Designing a small helical binder for ComFB

The binder covers a largely helical surface of the bacterial late competence development protein ComFB, where aromatic and aliphatic side chains lie among charged ones. Structures and outcomes are all computed, so every statement about binding rests on a predicted rating of the interface, not a measurement.

Target: MQLEIRNYYEVLLMEMLRDEGLMDELSEEYLADLCCVTLNQLPVRYVRHLVDTYFFEDFSELQTMKREIQDSLERARTFLKANALRRVQEEQAVQQRQAVEQTQLKNESSESTD

Starting binder: SLSLREIKEIFVKIMRSYLDEAKRRGEDPEIAINTLRDELVEMAEKLIEDEKDRDPFIAKLYFILDRIYGLWKENQ

Predicted starting complex, target first:
């Protein structure tokens, strides 16, 4: 079954990213993460027909939704930056633990010679 | 005579039907949008006598079709 149902916030987000040139400037992987975090912070507004939505929405309503999206984008960028930093710190801790373990194994081996 | 709301409802149905068919047939987005725009503008000029109502309506048609064209091109 094919249903034509679409989240209008997703449509608006894609239009805004295209108009700002970000679709070409940012990596596809980062854009996917950014859009997911952004959309998950926004309410859903499902529509069937974009033509109807475009014709009957007013300017004030459109500007309000665009502002909500911009605020969500800012929060999403901050969240992704924090996650990337945390991941780097965790990787460094694992590497330090592995280095200590290798030194301990080496020392235990040499102690058994006597 | 038709009210502006009735005209909007007619135009919405025409736009939906035309665009669905054009996409199904794989028509060139630029040609399909330009053809639809020309036909809708001509209809608006015939159906809406008062320019104070007609001119903003036609401006809205251009705005809407430009948005549809952009989304259609992205999905090519």
């Amino acid at each position: 079954m094919q249903l034509e149902i679409r989240n209008y916030y997703e449509v608006l987000l894609m239009e805004m990213l295209r108009d700002e040139g970000l679709m070409d400037e940012l990596s596809e992987e980062y854009l996917a993460d950014l859009c997911c975090v952004t959309l998950n912070q926004l309410p859903v507004r499902y529509v069937r027909h974009l033509v109807d939505t475009y014709f009957f929405e007013d300017f004030s309503e459109l500007q309000t939704m665009k502002r909500e999206i911009q605020d969500s984008l800012e929060r999403a960028r901050t969240f992704l930056k924090a996650n990337a930093l945390r991941r780097v710190q965790e990787e460094q801790a694992v590497q330090q633990r592995q280095a200590v373990e290798q030194t301990q194994l080496k020392n235990e081996s040499s102690e058994s010679t006597d | 005579s038709l009210s502006l709301r009735e005209i909007k409802e007619i135009f919405v149905k025409i736009m939906r039907s035309y665009l669905d068919e054009a996409k199904r047939r794989g028509e060139d987005p630029e040609i399909a949008i330009n053809t639809l725009r020309d036909e809708l503008v001509e209809m608006a000029e015939k159906l809406i006598e008062d320019e104070k109502d007609r001119d903003p309506f036609i401006a809205k048609l251009y705005f809407i079709l430009d948005r549809i064209y952009g989304l259609w091109k992205e999905n090519q």

The 76-residue binder uses helices 1 and 3, which meet around the target's Phe55. Each mutant carries changes to the binder and is compared with the parent sequence, the best design up to that point.

1. Q: What do Val12Ala, Ile64Val, Ile68Leu and Gly70Phe do together?

A: Predicted binding is improved, and this becomes the parent sequence. On helix 1, the smaller Ala12 only grazes the target. On helix 3, Val64 keeps the target's Tyr54 and Phe55, Leu68 adds its Val51, and Phe70 lies against its Arg18, which glycine hardly reached. Added nonpolar contact may help, though no single change can be credited.

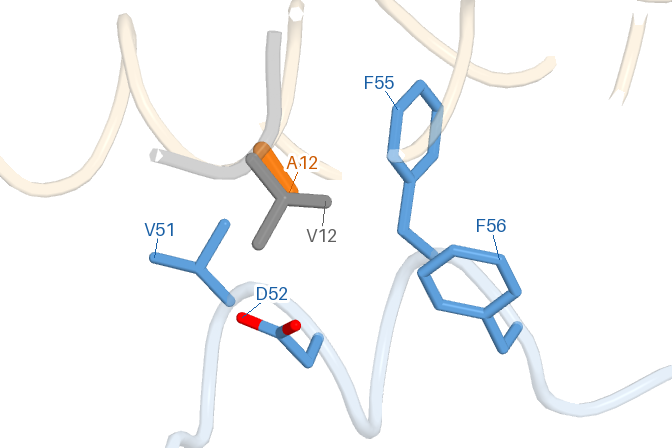
Val12Ala near the target's Val51, Asp52, Phe55 and Phe56, with the old side chain gray, the new one orange and target residues blue. These views use one predicted model apiece and draw its polar contacts as dashes; the text goes by what most predictions agree on, which may be fewer bonds.

2. Q: How does Lys60Arg with Arg67Tyr fare?

A: It scores far below the parent sequence, with no reliable placement on the target. On helix 3, Lys60 had hydrogen-bonded to the target's backbone, while Arg67 bonded to its Tyr8 and formed salt bridges with its Glu15 and Glu57. Uncharged tyrosine cannot make those bridges, a plausible cause.

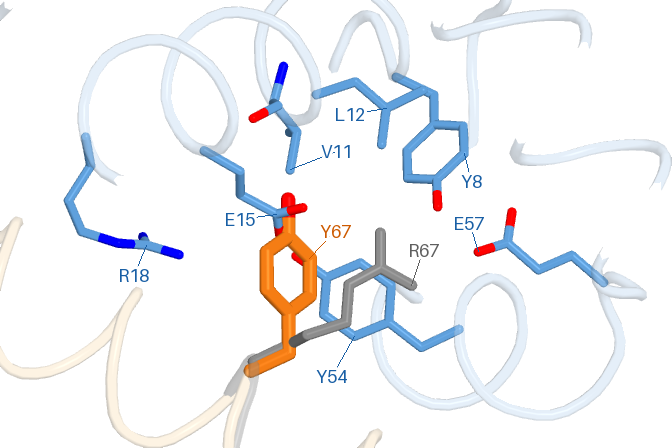
Arg67Tyr laid onto the earlier pose, near the target's Tyr8, Glu15, Tyr54 and Glu57.

3. Q: What about Glu9Lys?

A: Predicted binding is essentially unchanged, and the parent sequence stays. Either side chain on helix 1 just brushes the target's Phe56, so the charge seems unimportant.

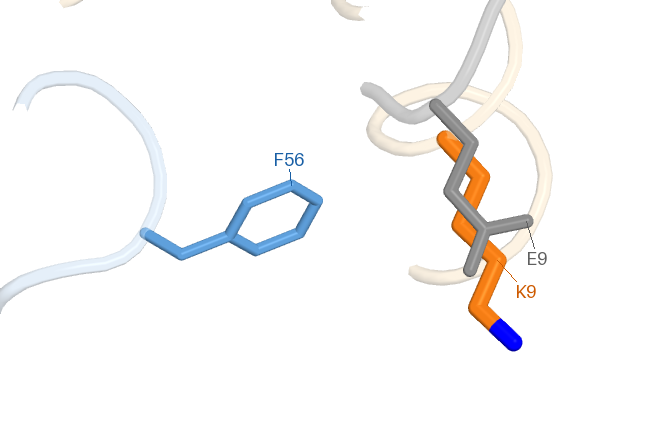
Glu9Lys beside the target's Phe56.

4. Q: What follows from Arg5Ala, Lys8Asn, Leu61Tyr and Val64Leu?

A: Predicted binding is sharply reduced, and no dependable complex emerges. All four original residues rested on the target's Phe55 or Phe56. Shortening two on helix 1 while enlarging two on helix 3 may spoil the fit around those rings.

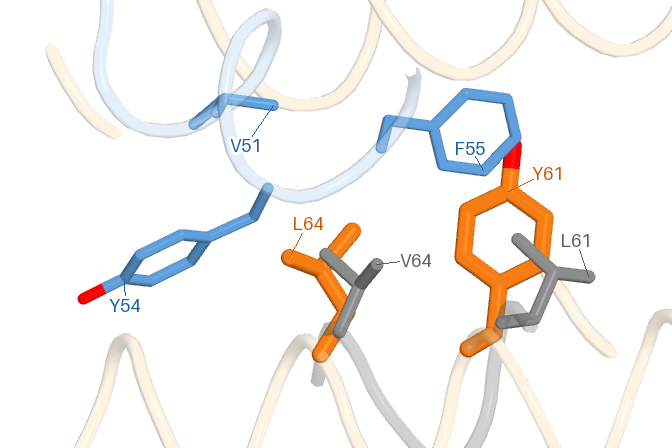
Val64Leu and Leu61Tyr near the target's Val51, Tyr54 and Phe55.

5. Q: And Arg5Tyr, Lys8Arg, Phe57Leu and Lys60Glu?

A: The mutant scores far below the parent sequence, its position uncertain. These residues also lined the target's Phe55 and Phe56. Glu60 cannot donate lysine's hydrogen bonds to the backbone of the target's Tyr54 and Glu57, but any of the four could be responsible.

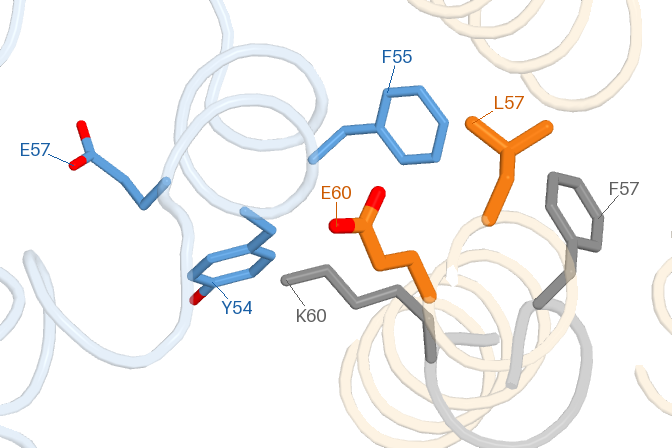
Lys60Glu and Phe57Leu near the target's Tyr54, Phe55 and Glu57.

6. Q: What comes of Arg5Gln with Leu71Thr?

A: It scores about level with the parent sequence and is not kept. Gln5 has less contact with the target's Phe56, while Thr71 hydrogen-bonds to its Tyr54, which leucine only skimmed. The effects may be small or may cancel.

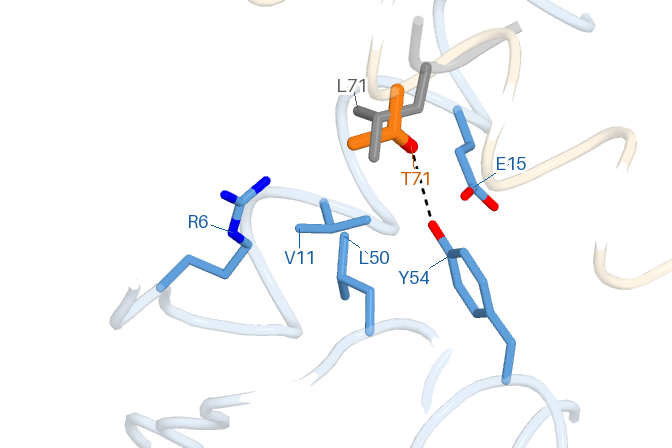
Leu71Thr near the target's Arg6, Val11, Glu15, Leu50 and Tyr54.

7. Q: How does Leu61Val compare?

A: Predicted binding is about the same, so Leu61 stays. Both residues reach the target's Phe55 from helix 3, suggesting that a smaller aliphatic group suffices.

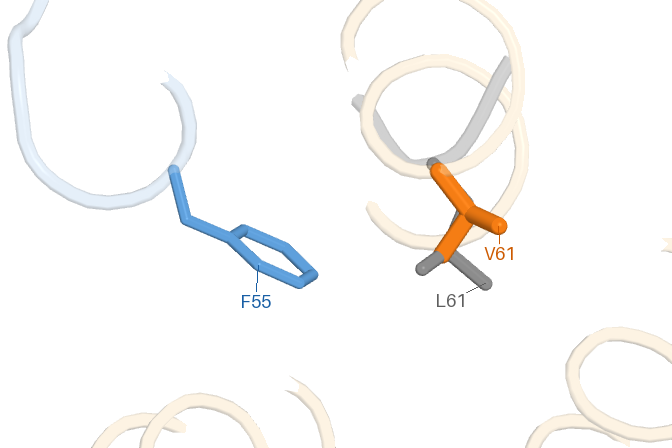
Leu61Val beside the target's Phe55.

8. Q: What happens with Lys8Arg, Arg16Tyr, Leu61His and Glu74Asp?

A: Predicted binding is greatly reduced, with no trustworthy pose. Arg16 on helix 1 had lain against the target's His49 and Val51 and paired with its Asp52. Losing that salt bridge could matter, as could altering the binder's Lys8 and Leu61 beside the target's Phe55.

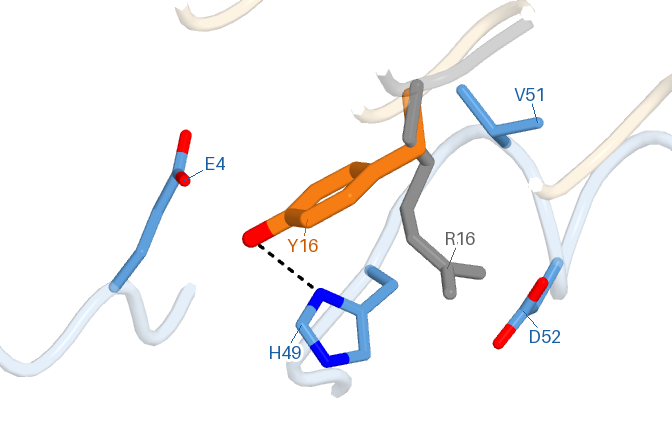
Arg16Tyr near the target's Glu4, His49, Val51 and Asp52.

9. Q: What does Leu71Gln do?

A: It scores above the parent sequence and replaces it. Leucine made only glancing contacts, whereas glutamine hydrogen-bonds to the target's Arg6 and nestles against its Val11 and Leu50. This mixed site seems to suit a polar tip with more reach than threonine offers.

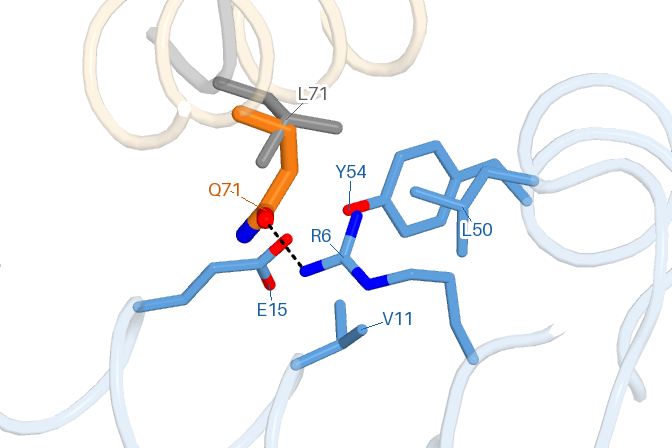
Leu71Gln near the target's Arg6, Val11, Glu15, Leu50 and Tyr54.

10. Q: What is the effect of Arg67Ser?

A: Predicted binding is reduced by a wide margin. Serine still touches the target's Tyr54 but gives up the hydrogen bond to its Tyr8 and the salt bridges to its Glu15 and Glu57. This acidic spot appears to need a long, positive side chain, consistent with mutant 2.

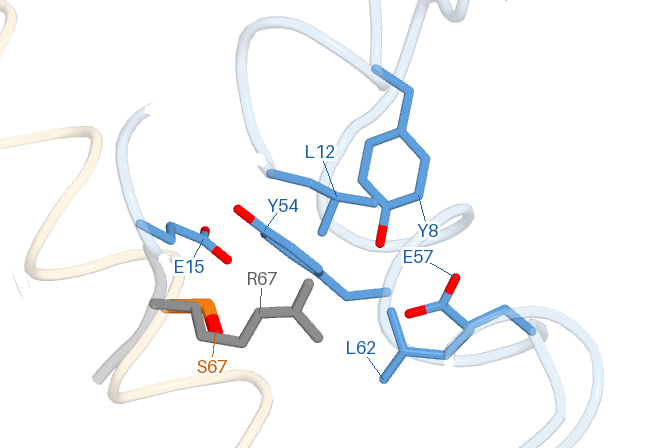
Arg67Ser near the target's Tyr8, Leu12, Glu15, Tyr54 and Glu57.

11. Q: How does Glu74Leu turn out?

A: Predicted binding is improved, and the change is carried forward. Glu74, at the end of helix 3, no longer had a steady partner. Leucine meets the target's Met14, and the binder's Phe70 now reaches the target's Met23, probably extending a hydrophobic patch.

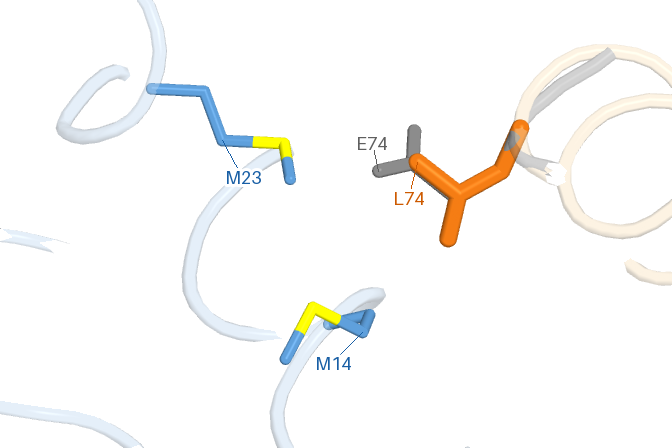
Glu74Leu near the target's Met14 and Met23.

12. Q: What of Ala12Val with Leu74Asp?

A: The pair scores below the parent sequence. Val12 sits closer to the target's Asp52, Phe55 and Phe56, and Asp74 forms a salt bridge with its Arg18. However, binder positions 70 and 74 both lose the target's Met14, which may outweigh those gains, although neither change is isolated.

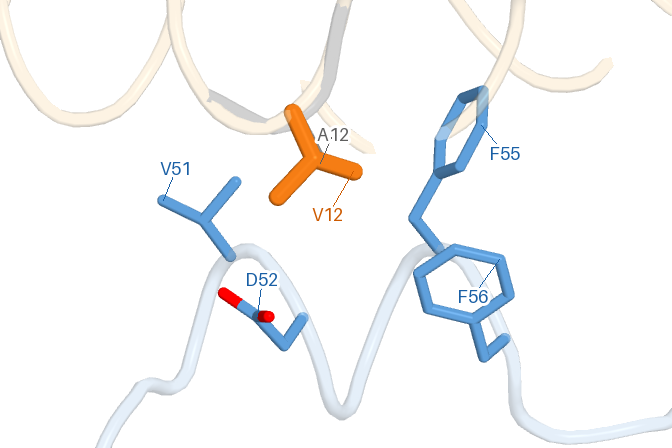
Ala12Val near the target's Val51, Asp52, Phe55 and Phe56.

13. Q: Where does Phe70Asp land?

A: It scores far below the parent sequence. The ring had spanned the target's Met14, Glu15, Arg18 and Met23, while aspartate keeps only Arg18, adding a salt bridge. An exposed ion pair is probably a poor substitute for broad nonpolar coverage.

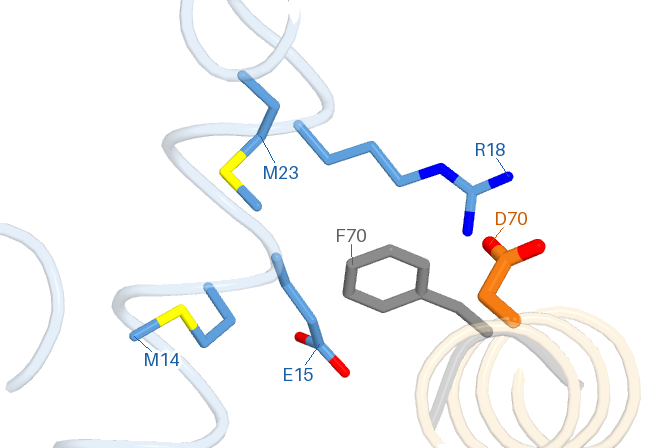
Phe70Asp near the target's Met14, Glu15, Arg18 and Met23.

14. Q: What does Phe11Arg bring?

A: Predicted binding is heavily reduced. Phe11 on helix 1 had rested on the target's Phe55, but arginine finds no lasting partner. The binder shifts, and its Arg16 loses the target's His49 and Asp52. The ring likely helps seat the helix.

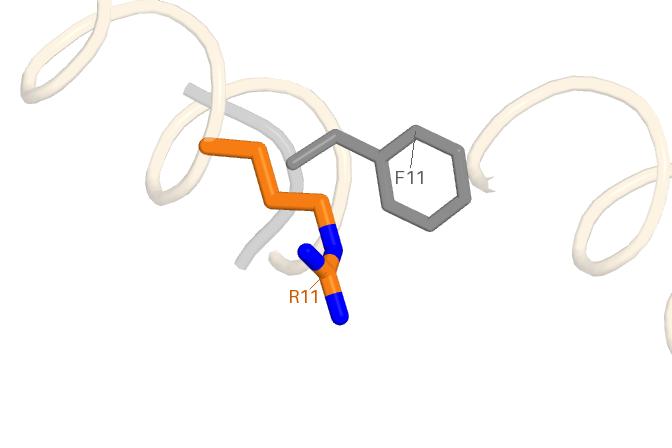
Phe11Arg with the old binder laid onto the new pose, and no target residue close enough to draw.

15. Q: How do Phe63Ser and Val64Tyr perform?

A: This mutant scores above the parent sequence and takes its place. Position 63 has no steady target contact either way. Val64 by now touched only the target's Tyr54, whereas tyrosine also reaches its Phe55 and hydrogen-bonds to the Tyr54 backbone. The binder's Lys60 loses that same bond, and its Arg67 loses the bridge to the target's Glu57. Tyr64 is the likelier contributor but is not tested alone.

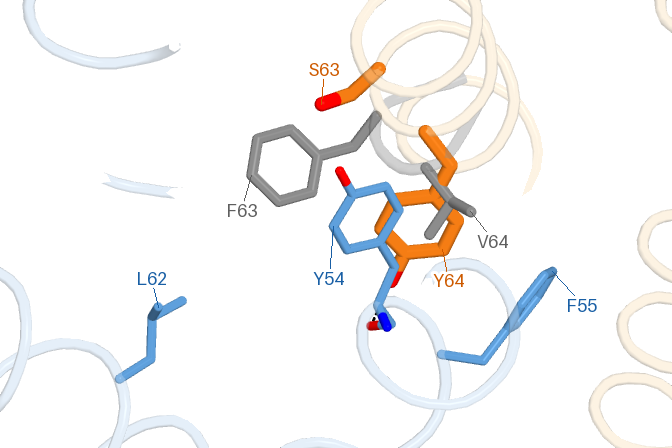
Val64Tyr and Phe63Ser near the target's Tyr54, Phe55 and Leu62.

16. Q: What results from Glu9Pro with Gln71Phe?

A: Predicted binding is reduced. Pro9 still touches the target's Phe56, though proline can distort a helix. Phe71 lies against the target's Val11, Met14 and Glu15 but cannot make glutamine's hydrogen bonds to its Arg6, Glu15 and Val11 backbone. Either change could explain the drop.

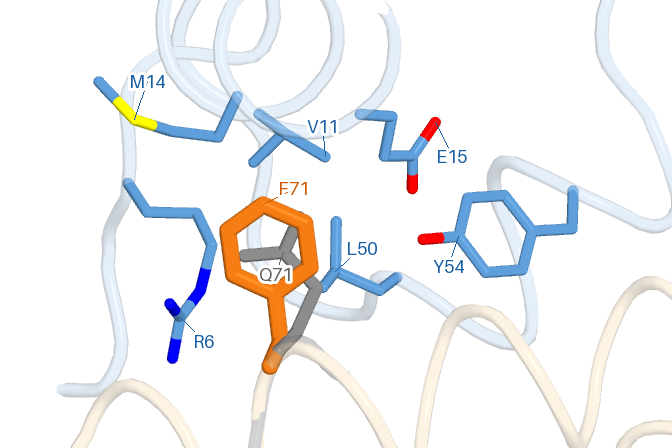
Gln71Phe near the target's Arg6, Val11, Met14, Glu15, Leu50 and Tyr54.

The best design is mutant 15, which also inherits from mutants 1, 9 and 11. Its predicted binding is far above that of the start, and its interface is modelled with confidence.

Final binder: SLSLREIKEIFAKIMRSYLDEAKRRGEDPEIAINTLRDELVEMAEKLIEDEKDRDPFIAKLYSYLDRLYFQWKLNQ

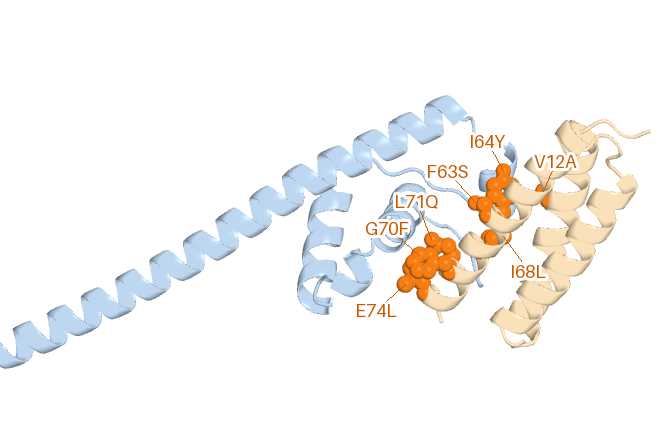
The final complex, with the target pale blue, the binder pale orange and side chains that differ from the start as orange spheres.

The predictions favor a binder that surrounds the target's Tyr54, Phe55 and Phe56 with nonpolar surface. Phe11 has the clearest support, aided by Phe57, Tyr64, Leu68 and leucine or valine at 61. Along helix 3, they favor Arg67 facing the target's Tyr8 and Glu15, a long polar Gln71 reaching its Arg6, and hydrophobic Phe70 and Leu74 over its methionines. The binder's Lys8 and Arg16 also look worth keeping, though they are only changed in combinations.

They disfavor arginine at 11, losing arginine at 67, trading nonpolar contact at 70 or 74 for an acidic residue, and the wholesale changes tried around the target's Phe55.